The target was DNA polymerase IV from *Lactobacillus helveticus*, a member of the Y-family polymerases, which copy damaged DNA; the sequence used may be a single domain. The binder was a nanobody. All structures and effects described here were computed, not measured, and may not reflect real binding.

Target sequence: MNKQNLLPQNDIHRRIIHLDMDAFYASVETQRNPELKNKALVIGQDPRNNGGHGVVATCNYVARKYGVHSAMPAIKAVKLIPKSELVFVRPDFKKYRSVSAKIHSFMHEITDKVESIALDEAYLDVTHNKLGQNLAVQLAIGLQRRIRTELGLNSSFGVSYNKFLAKMGSEYAKPFGRTVILPYEAKQFLGMQKIEKFPGVGPKTQEQLHEMGIYTGADLQKVADFVLIKKFANCNNKLNTFG

Starting nanobody sequence: DVQLVESGGGLVQAGGSLRVSCAASGRTFNINTYGWFRQAPGKEREFVAAIMVGSGSTYYADSVKGRFTISRDSAKNTVYLQMNSLKPEDTAVYYCAATRGVGLLSANLALLYIYWGQGTQVTVSS

Predicted starting complex, target first:
């Protein structure tokens, strides 16, 4: 590693959109049955009918307020959500793939440089685009509006000069949100973020960082400068390279 | 969803002061930024000030720096714009706006704000 390149340096002229659907499977099911809008909706098999088995595929924001999340044991979701509010709906992946294909067709009208991460998530490199728009944020807003108008679904986006910042931007903005992060805003933006929002920070790493008094990107930035003397010459930039 | 209601507009003499308020209600969780914009007759809507909820950081258009102060009362979920040393060119309809995202320098971009109030008229007489 060249010492002069210890700081993250990306092509600051790139324009990357991260587009992320808000609670995708749950939103599609709510379109099918609008009565689900105010229920705590969990996508998955009802464990009360299958011997207590299965996991949450996803859930809507009502369910998330009770602490339910993807990959959680479905029986735990039953314990967390009031019985009168809880609804399970089995996933219909054929439908979800069909809707995702329509979303991707909208993206390809903007650029051929589309990287799909999941049915509900993609990166677009719009540094050059098919629509002649100079502002990446205008392209992102147009896409968000089209998805809502033509498909009735909400999405969030982040716009920045690399994928890492664009993804953090969309996560910061959720739900139905819009974030733009300019190159020289990156350090301050990352400093505001809770440490568990950083890629590679799982529950154990989060706990270890919290025990060290590191709760935010700003805390991490201070500690990284302070700790490098004794710990790791070959690892000294791992936590400081965010994009 | 999110509703924003402005109040406190009115007529004031040049050199005077006025405070406008924006009461936020509904699903205000994860609102990260509140902003004030204004529109004078025959002019484009322009940025006035913004405040970030978490950090309390504030941003101002050059034309109002030193004269206007944006603040927020989290208990009342209300955003204020204190306008001092008012000039006739400050005459406009003042709009409160909110969004769940925004970059630091992008706080001045109206198109990033999702929720908008109805506006309150401020008139500064010479």
């Amino acid at each position: 590693m060249n010492k002069q390149n210890l700081l993250p340096q990306n092509d600051i002229h790139r324009r990357i959109i991260h587009l992320d659907m808000d609670a995708f499977y749950a939103s599609v099911e709510t379109q099918r049955n609008p009565e689900l809008k105010n229920k705590a909706l969990v996508i998955g098999q009802d464990p009360r009918n299958n011997g207590g088995h299965g996991v949450v595929a996803t859930c809507n924001y009502v369910a998330r307020k009770y602490g339910v999340h993807s990959a959680m044991p479905a029986i735990k979701a039953v314990k967390l959500i009031p019985k009168s509010e809880l609804v399970f709906v089995r996933p219909d992946f054929k439908k979800y793939r069909s809707v995702s294909a329509k979303i991707h067709s909208f993206m390809h009208e903007i650029t051929d440089k589309v990287e799909s991460i999941a049915l509900d998530e993609a990166y677009l490199d719009v540094t050059h685009n098919k629509l002649g728009q100079n502002l990446a944020v205008q392209l992102a807003i147009g896409l968000q509006r089209r998805i809502r108008t033509e498909l009735g679904l909400n999405s969030s986006f982040g716009v920045s000069y690399n994928k890492f910042l664009a993804k953090m931007g969309s996560e910061y903005a959720k739900p139905f949100g819009r974030t733009v992060i300019l190159p020289y805003e990156a350090k301050q933006f990352l400093g505001m973020q809770k440490i568990e929002k950083f890629p590679g920070v799982g529950p154990k790493t989060q706990e270890q960082l919290h025990e060290m008094g590191i709760y935010t990107g700003a805390d991490l930035q201070k500690v990284a400068d302070f700790v490098l003397i004794k710990k790791f010459a070959n690892c000294n930039n791992k936590l400081n390279t965010f994009g | 969803d999110v509703q924003l209601v402005e109040s406190g507009g009115g007529l004031v003499q040049a050199g005077g002061s006025l405070r406008v308020s924006c009461a936020a209600s509904g699903r205000t969780f994860n609102i990260n930024t509140y902003g004030w914009f204004r529109q004078a007759p025959g002019k484009e809507r322009e940025f006035v000030a913004a405040i970030m909820v978490g950090s309390g950081s504030t941003y101002y258009a050059d034309s109002v720096k030193g004269r206007f102060t944006i603040s927020r009362d989290s208990a009342k979920n209300t955003v204020y714009l204190q306008m001092n040393s008012l000039k006739p060119e400050d005459t406009a309809v003042y709009y409160c706006a909110a969004t769940r995202g925004v970059g630091l320098l992008s706080a001045n971009l109206a198109l990033l704000y999702i929720y908008w109030g109805q506006g309150t008229q401020v008139t500064v007489s010479s």

In the computed starting complex, the nanobody sat mainly on its CDR3. The backbones of binder Val102 and Gly103 paired with those of target Arg178 and Val180. Binder Leu104 and Leu105 lay against target Glu185, Leu111 against target Val137 and Ile141, Leu112 against target Val180, and Ile114 against target Phe176, Gly177 and Arg178. Binder Arg100 covered target Ala173 and Pro175. From CDR1, the Asn32 side chain hydrogen-bonded to the backbone of target Tyr172; from CDR2, Met52 met target Met192. Each variant below was compared with the parent sequence, meaning the best design up to that point.

## Variant 1: CDR3 residues 103 to 105

The mutations were p.Gly103Ala, p.Leu104Ser and p.Leu105Pro. Of the two, the parent sequence was the predicted better binder, by a plain margin, and it was retained. Residue 103 lost its backbone pairing with target Val180. Ser104 exchanged Leu104's packing on target Glu185 and Gln188 for a hydrogen bond to Gln188. Pro105 still touched Glu185 but lost the backbone hydrogen bond, probably because proline has no backbone N–H to offer.

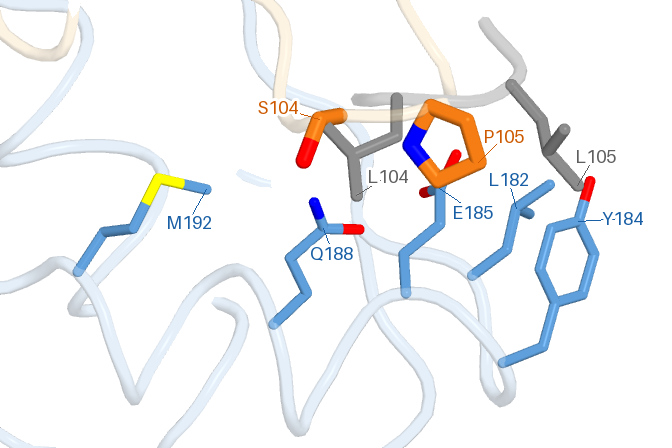
Close-up of p.Leu104Ser and p.Leu105Pro (old side chains gray, new ones orange, target blue) with target Leu182, Tyr184, Glu185, Gln188 and Met192. The close-ups each come from a single predicted structure, whose polar contacts are dashed; the description keeps to bonds found in a majority of the models.

## Variant 2: CDR3 residues 108 and 113

The mutations were p.Asn108Leu and p.Tyr113Met. The predicted affinity of this variant came out plainly ahead, and it became the parent sequence. Asn108 had held no steady contact; Leu108 lightly touched target Val137 and Val180, where a nonpolar side chain is presumably the better match. Residue 113 only grazed target Arg178 before and after. Nearby, binder Val102 gained packing on target Phe189, and Leu111 shifted from Val137 to Gln138.

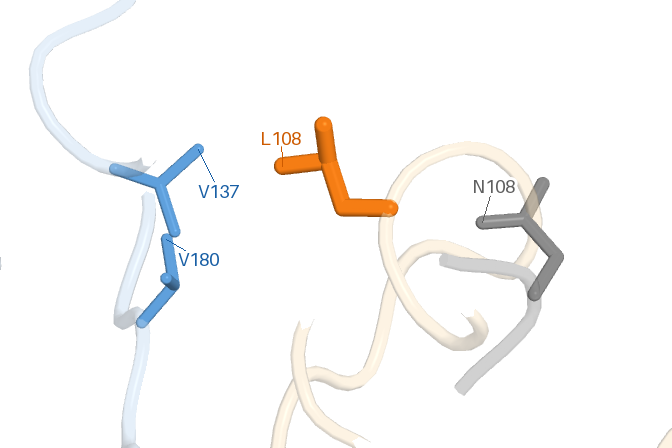
Close-up of p.Asn108Leu, with the old binder laid onto the new pose, beside target Val137 and Val180.

## Variant 3: CDR3 residues 100 and 101

The mutations were p.Arg100Ile and p.Gly101Glu. In terms of binding the target, they presumably made the nanobody far inferior to the parent sequence, which was kept. The Arg100 side chain had hydrogen-bonded to the backbone of target Pro175 while packing on Ala173 and Pro175; Gly101 had lightly touched target residues from Tyr172 to Thr179. No reliable placement was predicted for the variant, so new contacts cannot be described. Isoleucine's inability to hydrogen-bond through its side chain may have contributed.

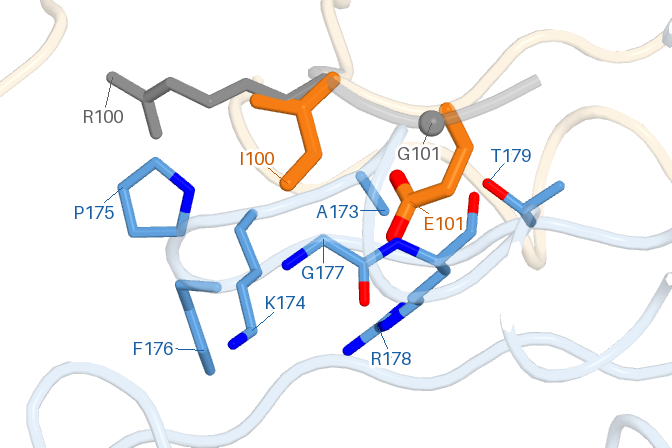
Close-up of p.Arg100Ile and p.Gly101Glu, laid onto the earlier design's pose, with target Ala173, Lys174, Pro175, Phe176, Gly177, Arg178 and Thr179.

## Variant 4: CDR1 residue 29 and CDR3 residue 111

The mutations were p.Phe29Val and p.Leu111Thr. With them, the nanobody was predicted to grip the target far worse, and the parent sequence stood. Phe29 had packed on target Pro175; the smaller Val29 made no steady contact. Leu111 had packed on target Gln138 and Ile141, with a backbone hydrogen bond to Arg178; Thr111 packed only on Val137. A shorter, more polar side chain probably suits this greasy patch less well. Binder Asn32 also lost its hydrogen bond to the backbone of target Tyr172.

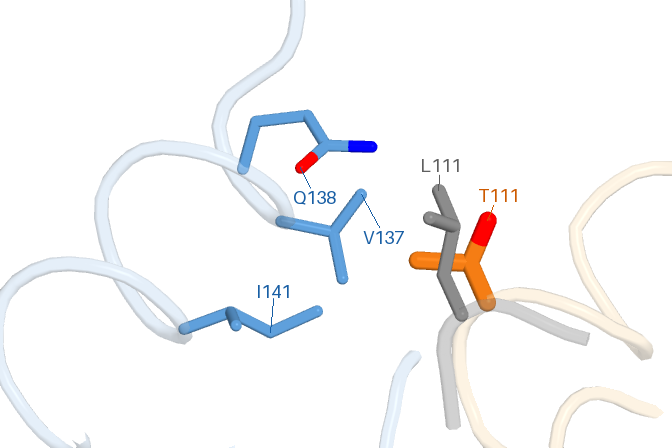
Close-up of p.Leu111Thr with target Val137, Gln138 and Ile141.

## Variant 5: CDR3 residues 99 and 101

The mutations were p.Thr99Gly and p.Gly101Ser. Of the two, the parent sequence was again the predicted better binder, by a plain margin, and it was carried on. Thr99's light touch on target Arg178 disappeared, while Ser101 gained a backbone hydrogen bond to target Tyr172. Around them, binder Asn32 stopped packing on Tyr172 and Arg100 stopped packing on Pro175. Those losses may have outweighed the new hydrogen bonds.

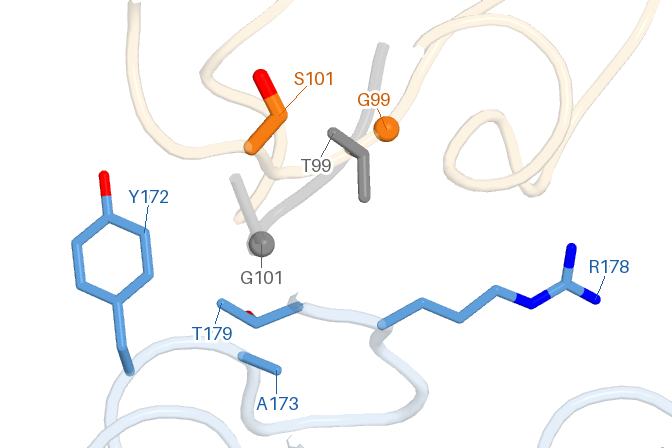
Close-up of p.Thr99Gly and p.Gly101Ser with target Tyr172, Ala173, Arg178 and Thr179.

## Variant 6: CDR3 residues 104 and 105

The mutations were p.Leu104Phe and p.Leu105Asp. The predicted affinity of this variant came out plainly ahead, and it became the parent sequence. Leu104 had packed on target Glu185 and Gln188; Phe104 covered these and also Ile181, Phe189 and Met192, a gain that fits its larger aromatic ring. Asp105 kept the backbone hydrogen bond to target Glu185 and packed on Leu182, although its negative charge lay near that of Glu185. The two effects were not separated.

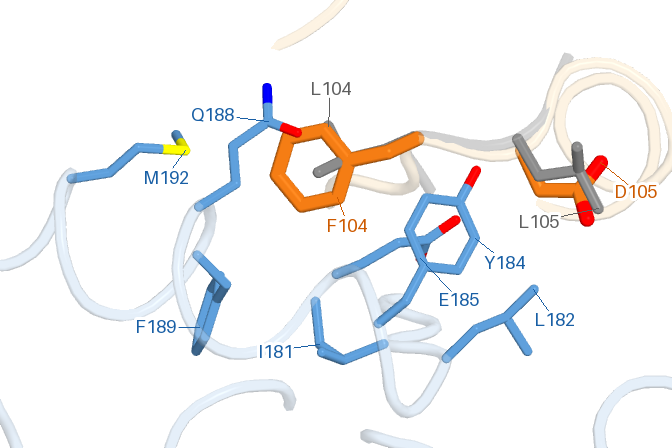
Close-up of p.Leu104Phe and p.Leu105Asp with target Ile181, Leu182, Tyr184, Glu185, Gln188, Phe189 and Met192.

## Variant 7: CDR3 residues 100 and 101

The mutations were p.Arg100Met and p.Gly101Trp. They presumably made the nanobody far inferior to the parent sequence, which remained in place. Arg100 had still packed on target Ala173 and Pro175 and hydrogen-bonded to the Pro175 backbone, while Gly101 sat lightly against target Ala173, Gly177, Arg178 and Thr179. The model did not settle on a binding arrangement for the variant. Tryptophan's bulk may have been hard to fit where glycine had been.

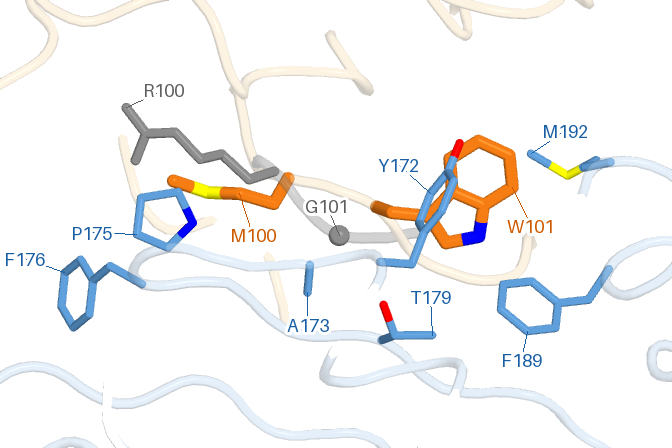
Close-up of p.Arg100Met and p.Gly101Trp, laid onto the earlier design's pose, with target Tyr172, Ala173, Pro175, Phe176, Thr179, Phe189 and Met192.

## Variant 8: residues 32, 52 and 102

The mutations were p.Asn32Lys in CDR1, p.Met52Ile in CDR2 and p.Val102Gly in CDR3. With them, the nanobody was predicted to grip the target plainly better, and this variant became the parent sequence. Lys32 packed on target Tyr172, as Asn32 had, and its side chain hydrogen-bonded to the Tyr172 backbone. Ile52 packed on target Met192, which Met52 had not steadily reached. Gly102 gave up packing on Tyr172, Thr179 and Phe189 but kept its backbone pairing with Arg178 and Val180. The contacts do not show which mutation mattered most.

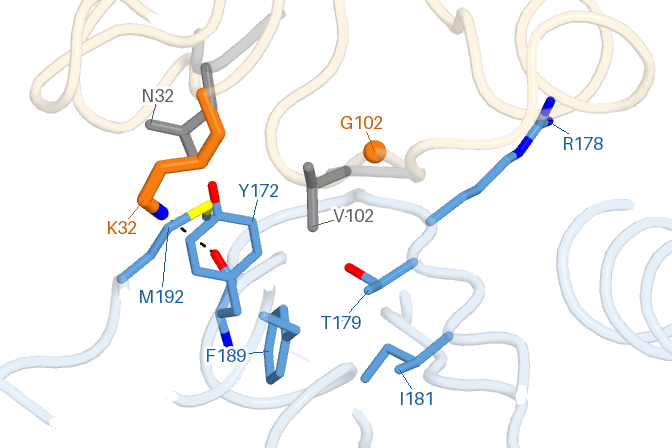
Close-up of p.Asn32Lys and p.Val102Gly with target Tyr172, Arg178, Thr179, Ile181, Phe189 and Met192.

## Variant 9: CDR3 residues 105 and 112

The mutations were p.Asp105Trp and p.Leu112Lys. Of the two, the parent sequence was predicted to bind far better, and it was kept. Asp105 had packed on target Leu182 and hydrogen-bonded through its backbone to Glu185; Leu112 had packed on target Arg178 and Val180. The variant's pose was too uncertain to read. A positive lysine near Arg178 would be expected to be unfavorable.

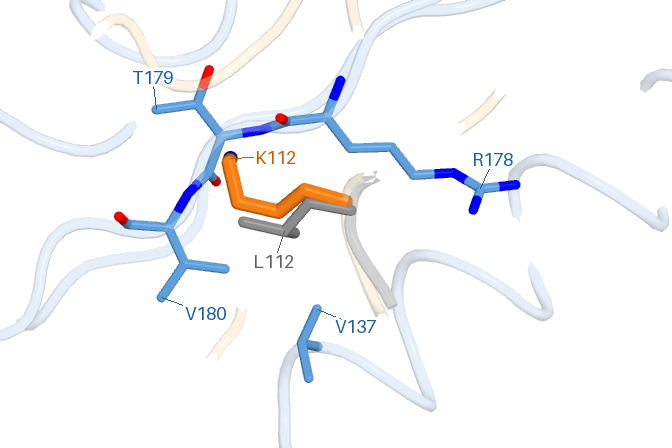
Close-up of p.Leu112Lys, laid onto the earlier design's pose, with target Val137, Arg178, Thr179 and Val180.

## Variant 10: CDR3 residues 100 and 114

The mutations were p.Arg100Asn and p.Ile114Leu. The predicted affinity of this variant came out about even, and the parent sequence was not replaced. Asn100 kept the side-chain hydrogen bond to the backbone of target Pro175 but lost the packing there. Leu114 stayed on target Phe176 and Arg178, leaving Gly177. Both replacements preserved the general character of the original contact, which may explain the small effect, even though binder Phe29 lost its packing on Tyr61 and Pro175.

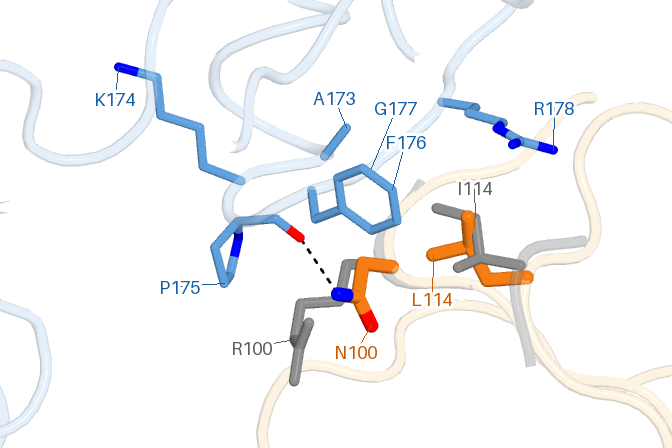
Close-up of p.Arg100Asn and p.Ile114Leu with target Ala173, Lys174, Pro175, Phe176, Gly177 and Arg178.

## Variant 11: CDR3 residues 99, 104 and 115

The mutations were p.Thr99Tyr, p.Phe104Trp and p.Tyr115Arg. They presumably made the nanobody inferior to the parent sequence, which was retained. Tyr99 gained packing on target Arg178 and a hydrogen bond to its backbone. Trp104 kept target Phe189 and Met192 but no longer packed on Glu185 and Gln188. Arg115 lost a light touch on Phe176. The side-chain hydrogen bonds of binder Lys32 and Arg100 to the backbones of Tyr172 and Pro175 also vanished, which may have offset the gains.

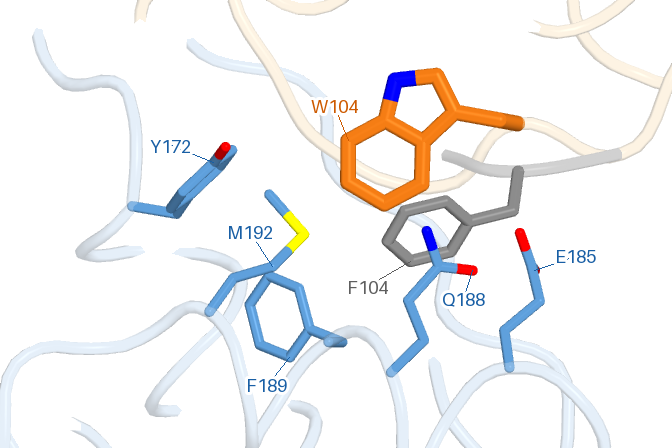
Close-up of p.Phe104Trp with target Tyr172, Glu185, Gln188, Phe189 and Met192.

## Variant 12: CDR3 residues 99 and 102

The mutations were p.Thr99Asn and p.Gly102Leu. With them, the nanobody was predicted to grip the target about the same, and the parent sequence stayed. Asn99 gained a side-chain hydrogen bond to the backbone of target Arg178. Leu102 kept the backbone pairing and added packing on Tyr172, Phe189 and Met192. Binder Leu108 lost its packing on target Leu182. The contacts alone do not explain why the additions brought no predicted benefit.

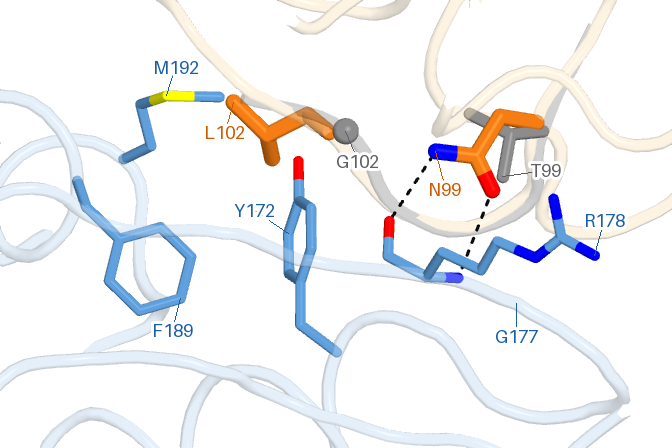
Close-up of p.Thr99Asn and p.Gly102Leu with target Tyr172, Gly177, Arg178, Phe189 and Met192.

## Variant 13: CDR3 residues 112 and 114

The mutations were p.Leu112Phe and p.Ile114Phe. Of the two, the parent sequence was predicted to bind far better, and it was carried on. Leu112 had packed on target Arg178 and Val180, and Ile114 on Phe176, Gly177 and Arg178. No dependable pose emerged for the variant; two larger aromatic rings side by side on this surface may have been too bulky.

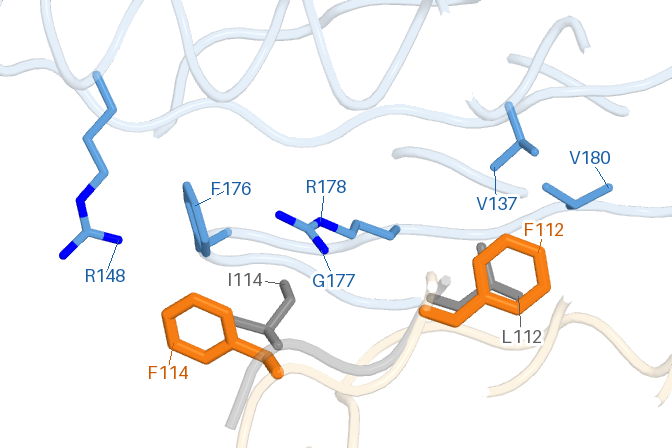
Close-up of p.Leu112Phe and p.Ile114Phe with target Val137, Arg148, Phe176, Gly177, Arg178 and Val180.

## Variant 14: CDR3 residues 108 and 112

The mutations were p.Leu108Ile and p.Leu112Phe. The predicted affinity of this variant came out far behind, and the parent sequence was kept. Phe112 packed on target Val137 as well as Arg178 and Val180, but Ile108 lost Leu182 and only brushed Val180. Elsewhere, binder Arg100 lost its hydrogen bond to the Pro175 backbone, and Phe104 its packing on Gln188. The bulkier Phe112 may have disturbed its surroundings.

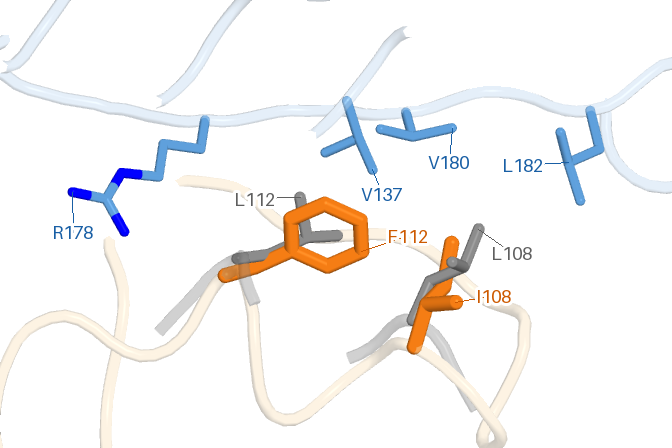
Close-up of p.Leu108Ile and p.Leu112Phe with target Val137, Arg178, Val180 and Leu182.

## Variant 15: CDR2 residues 52 and 59

The mutations were p.Ile52Ser and p.Tyr59Phe. They presumably made the nanobody inferior to the parent sequence, which remained. Ile52 had packed on target Met192, and Tyr59 had hydrogen-bonded to target Gln188; neither replacement made a steady contact. The likely reason is lost chemistry: serine is small and polar, and phenylalanine lacks tyrosine's hydroxyl.

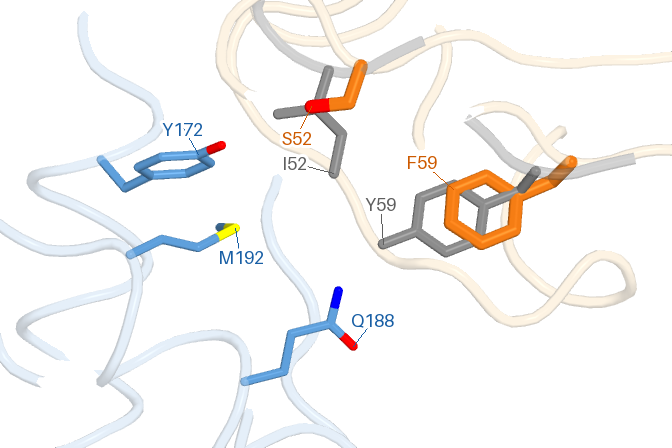
Close-up of p.Ile52Ser and p.Tyr59Phe with target Tyr172, Gln188 and Met192.

## Variant 16: residues 30, 111 and 112

The mutations were p.Asn30Asp in CDR1 and p.Leu111Ile and p.Leu112Val in CDR3. With them, the nanobody was predicted to grip the target worse, and the parent sequence was unchanged. Asn30's side chain had hydrogen-bonded to the backbone of target Lys174; Asp30 only skimmed Pro175. Ile111 moved from Gln138 and Ile141 to Val137 and lost the backbone hydrogen bond to Arg178. Val112 kept Leu112's partners. The changed side-chain shape at 111 may have contributed, but the mutations were not tested separately.

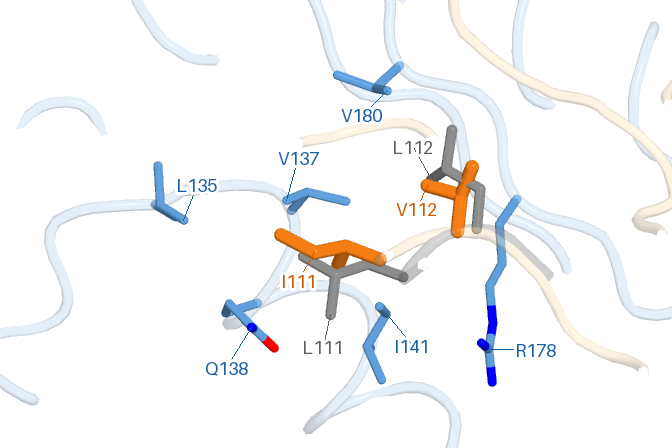
Close-up of p.Leu111Ile and p.Leu112Val with target Leu135, Val137, Gln138, Ile141, Arg178 and Val180.

## The best design and what the target favors

The best design was Variant 8, which also carried the mutations of Variants 2 and 6. It was predicted to bind far better than the starting nanobody.

Final nanobody sequence: DVQLVESGGGLVQAGGSLRVSCAASGRTFNIKTYGWFRQAPGKEREFVAAIIVGSGSTYYADSVKGRFTISRDSAKNTVYLQMNSLKPEDTAVYYCAATRGGGFDSALLALLMIYWGQGTQVTVSS

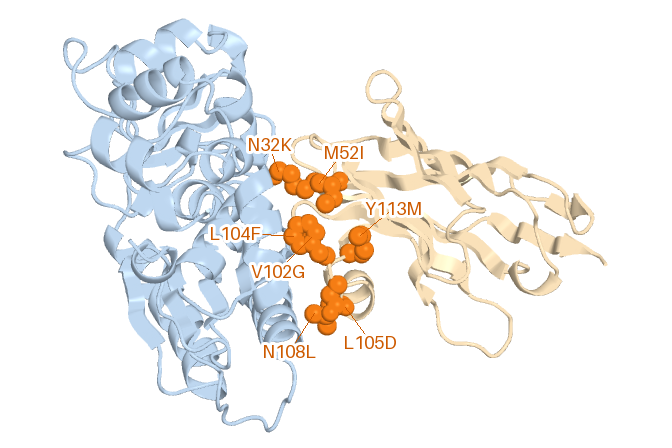
The whole final complex, with the target pale blue, the binder pale orange and the side chains that differ from the start shown as orange spheres.

The predictions favor a CDR3 that pairs by backbone with target Arg178 and Val180 and sets nonpolar side chains on either side. Because mutations were tested together, the lessons for single positions are tentative.

At binder position 104, a large aromatic side chain suits the surface formed by target Glu185, Gln188, Phe189 and Met192. Phenylalanine appeared in an improved design, whereas serine and tryptophan appeared in weaker ones. Leucine is favored at 108, 111 and 112: threonine or isoleucine at 111, and lysine, phenylalanine or valine at 112, all came with losses. Position 114 seems to accept isoleucine or leucine, while phenylalanine there came with a failed pose.

Position 100 favors a side chain that can hydrogen-bond to the Pro175 backbone; arginine and asparagine served about equally, while isoleucine and methionine came with large losses. Glycine is the safest choice at 101, since glutamate, tryptophan and serine all accompanied declines. Position 102 is more tolerant, with glycine and leucine giving similar predictions.

Outside CDR3, the predictions support Phe29, Asn30 and Lys32 near target Tyr61 and the stretch from Tyr172 to Pro175, Ile52 against Met192, and Tyr59 with its hydroxyl near Gln188. What to avoid, on this evidence, is bulk at 101, added charge or an aromatic ring at 112, and the loss of nonpolar contact at 52 and 111.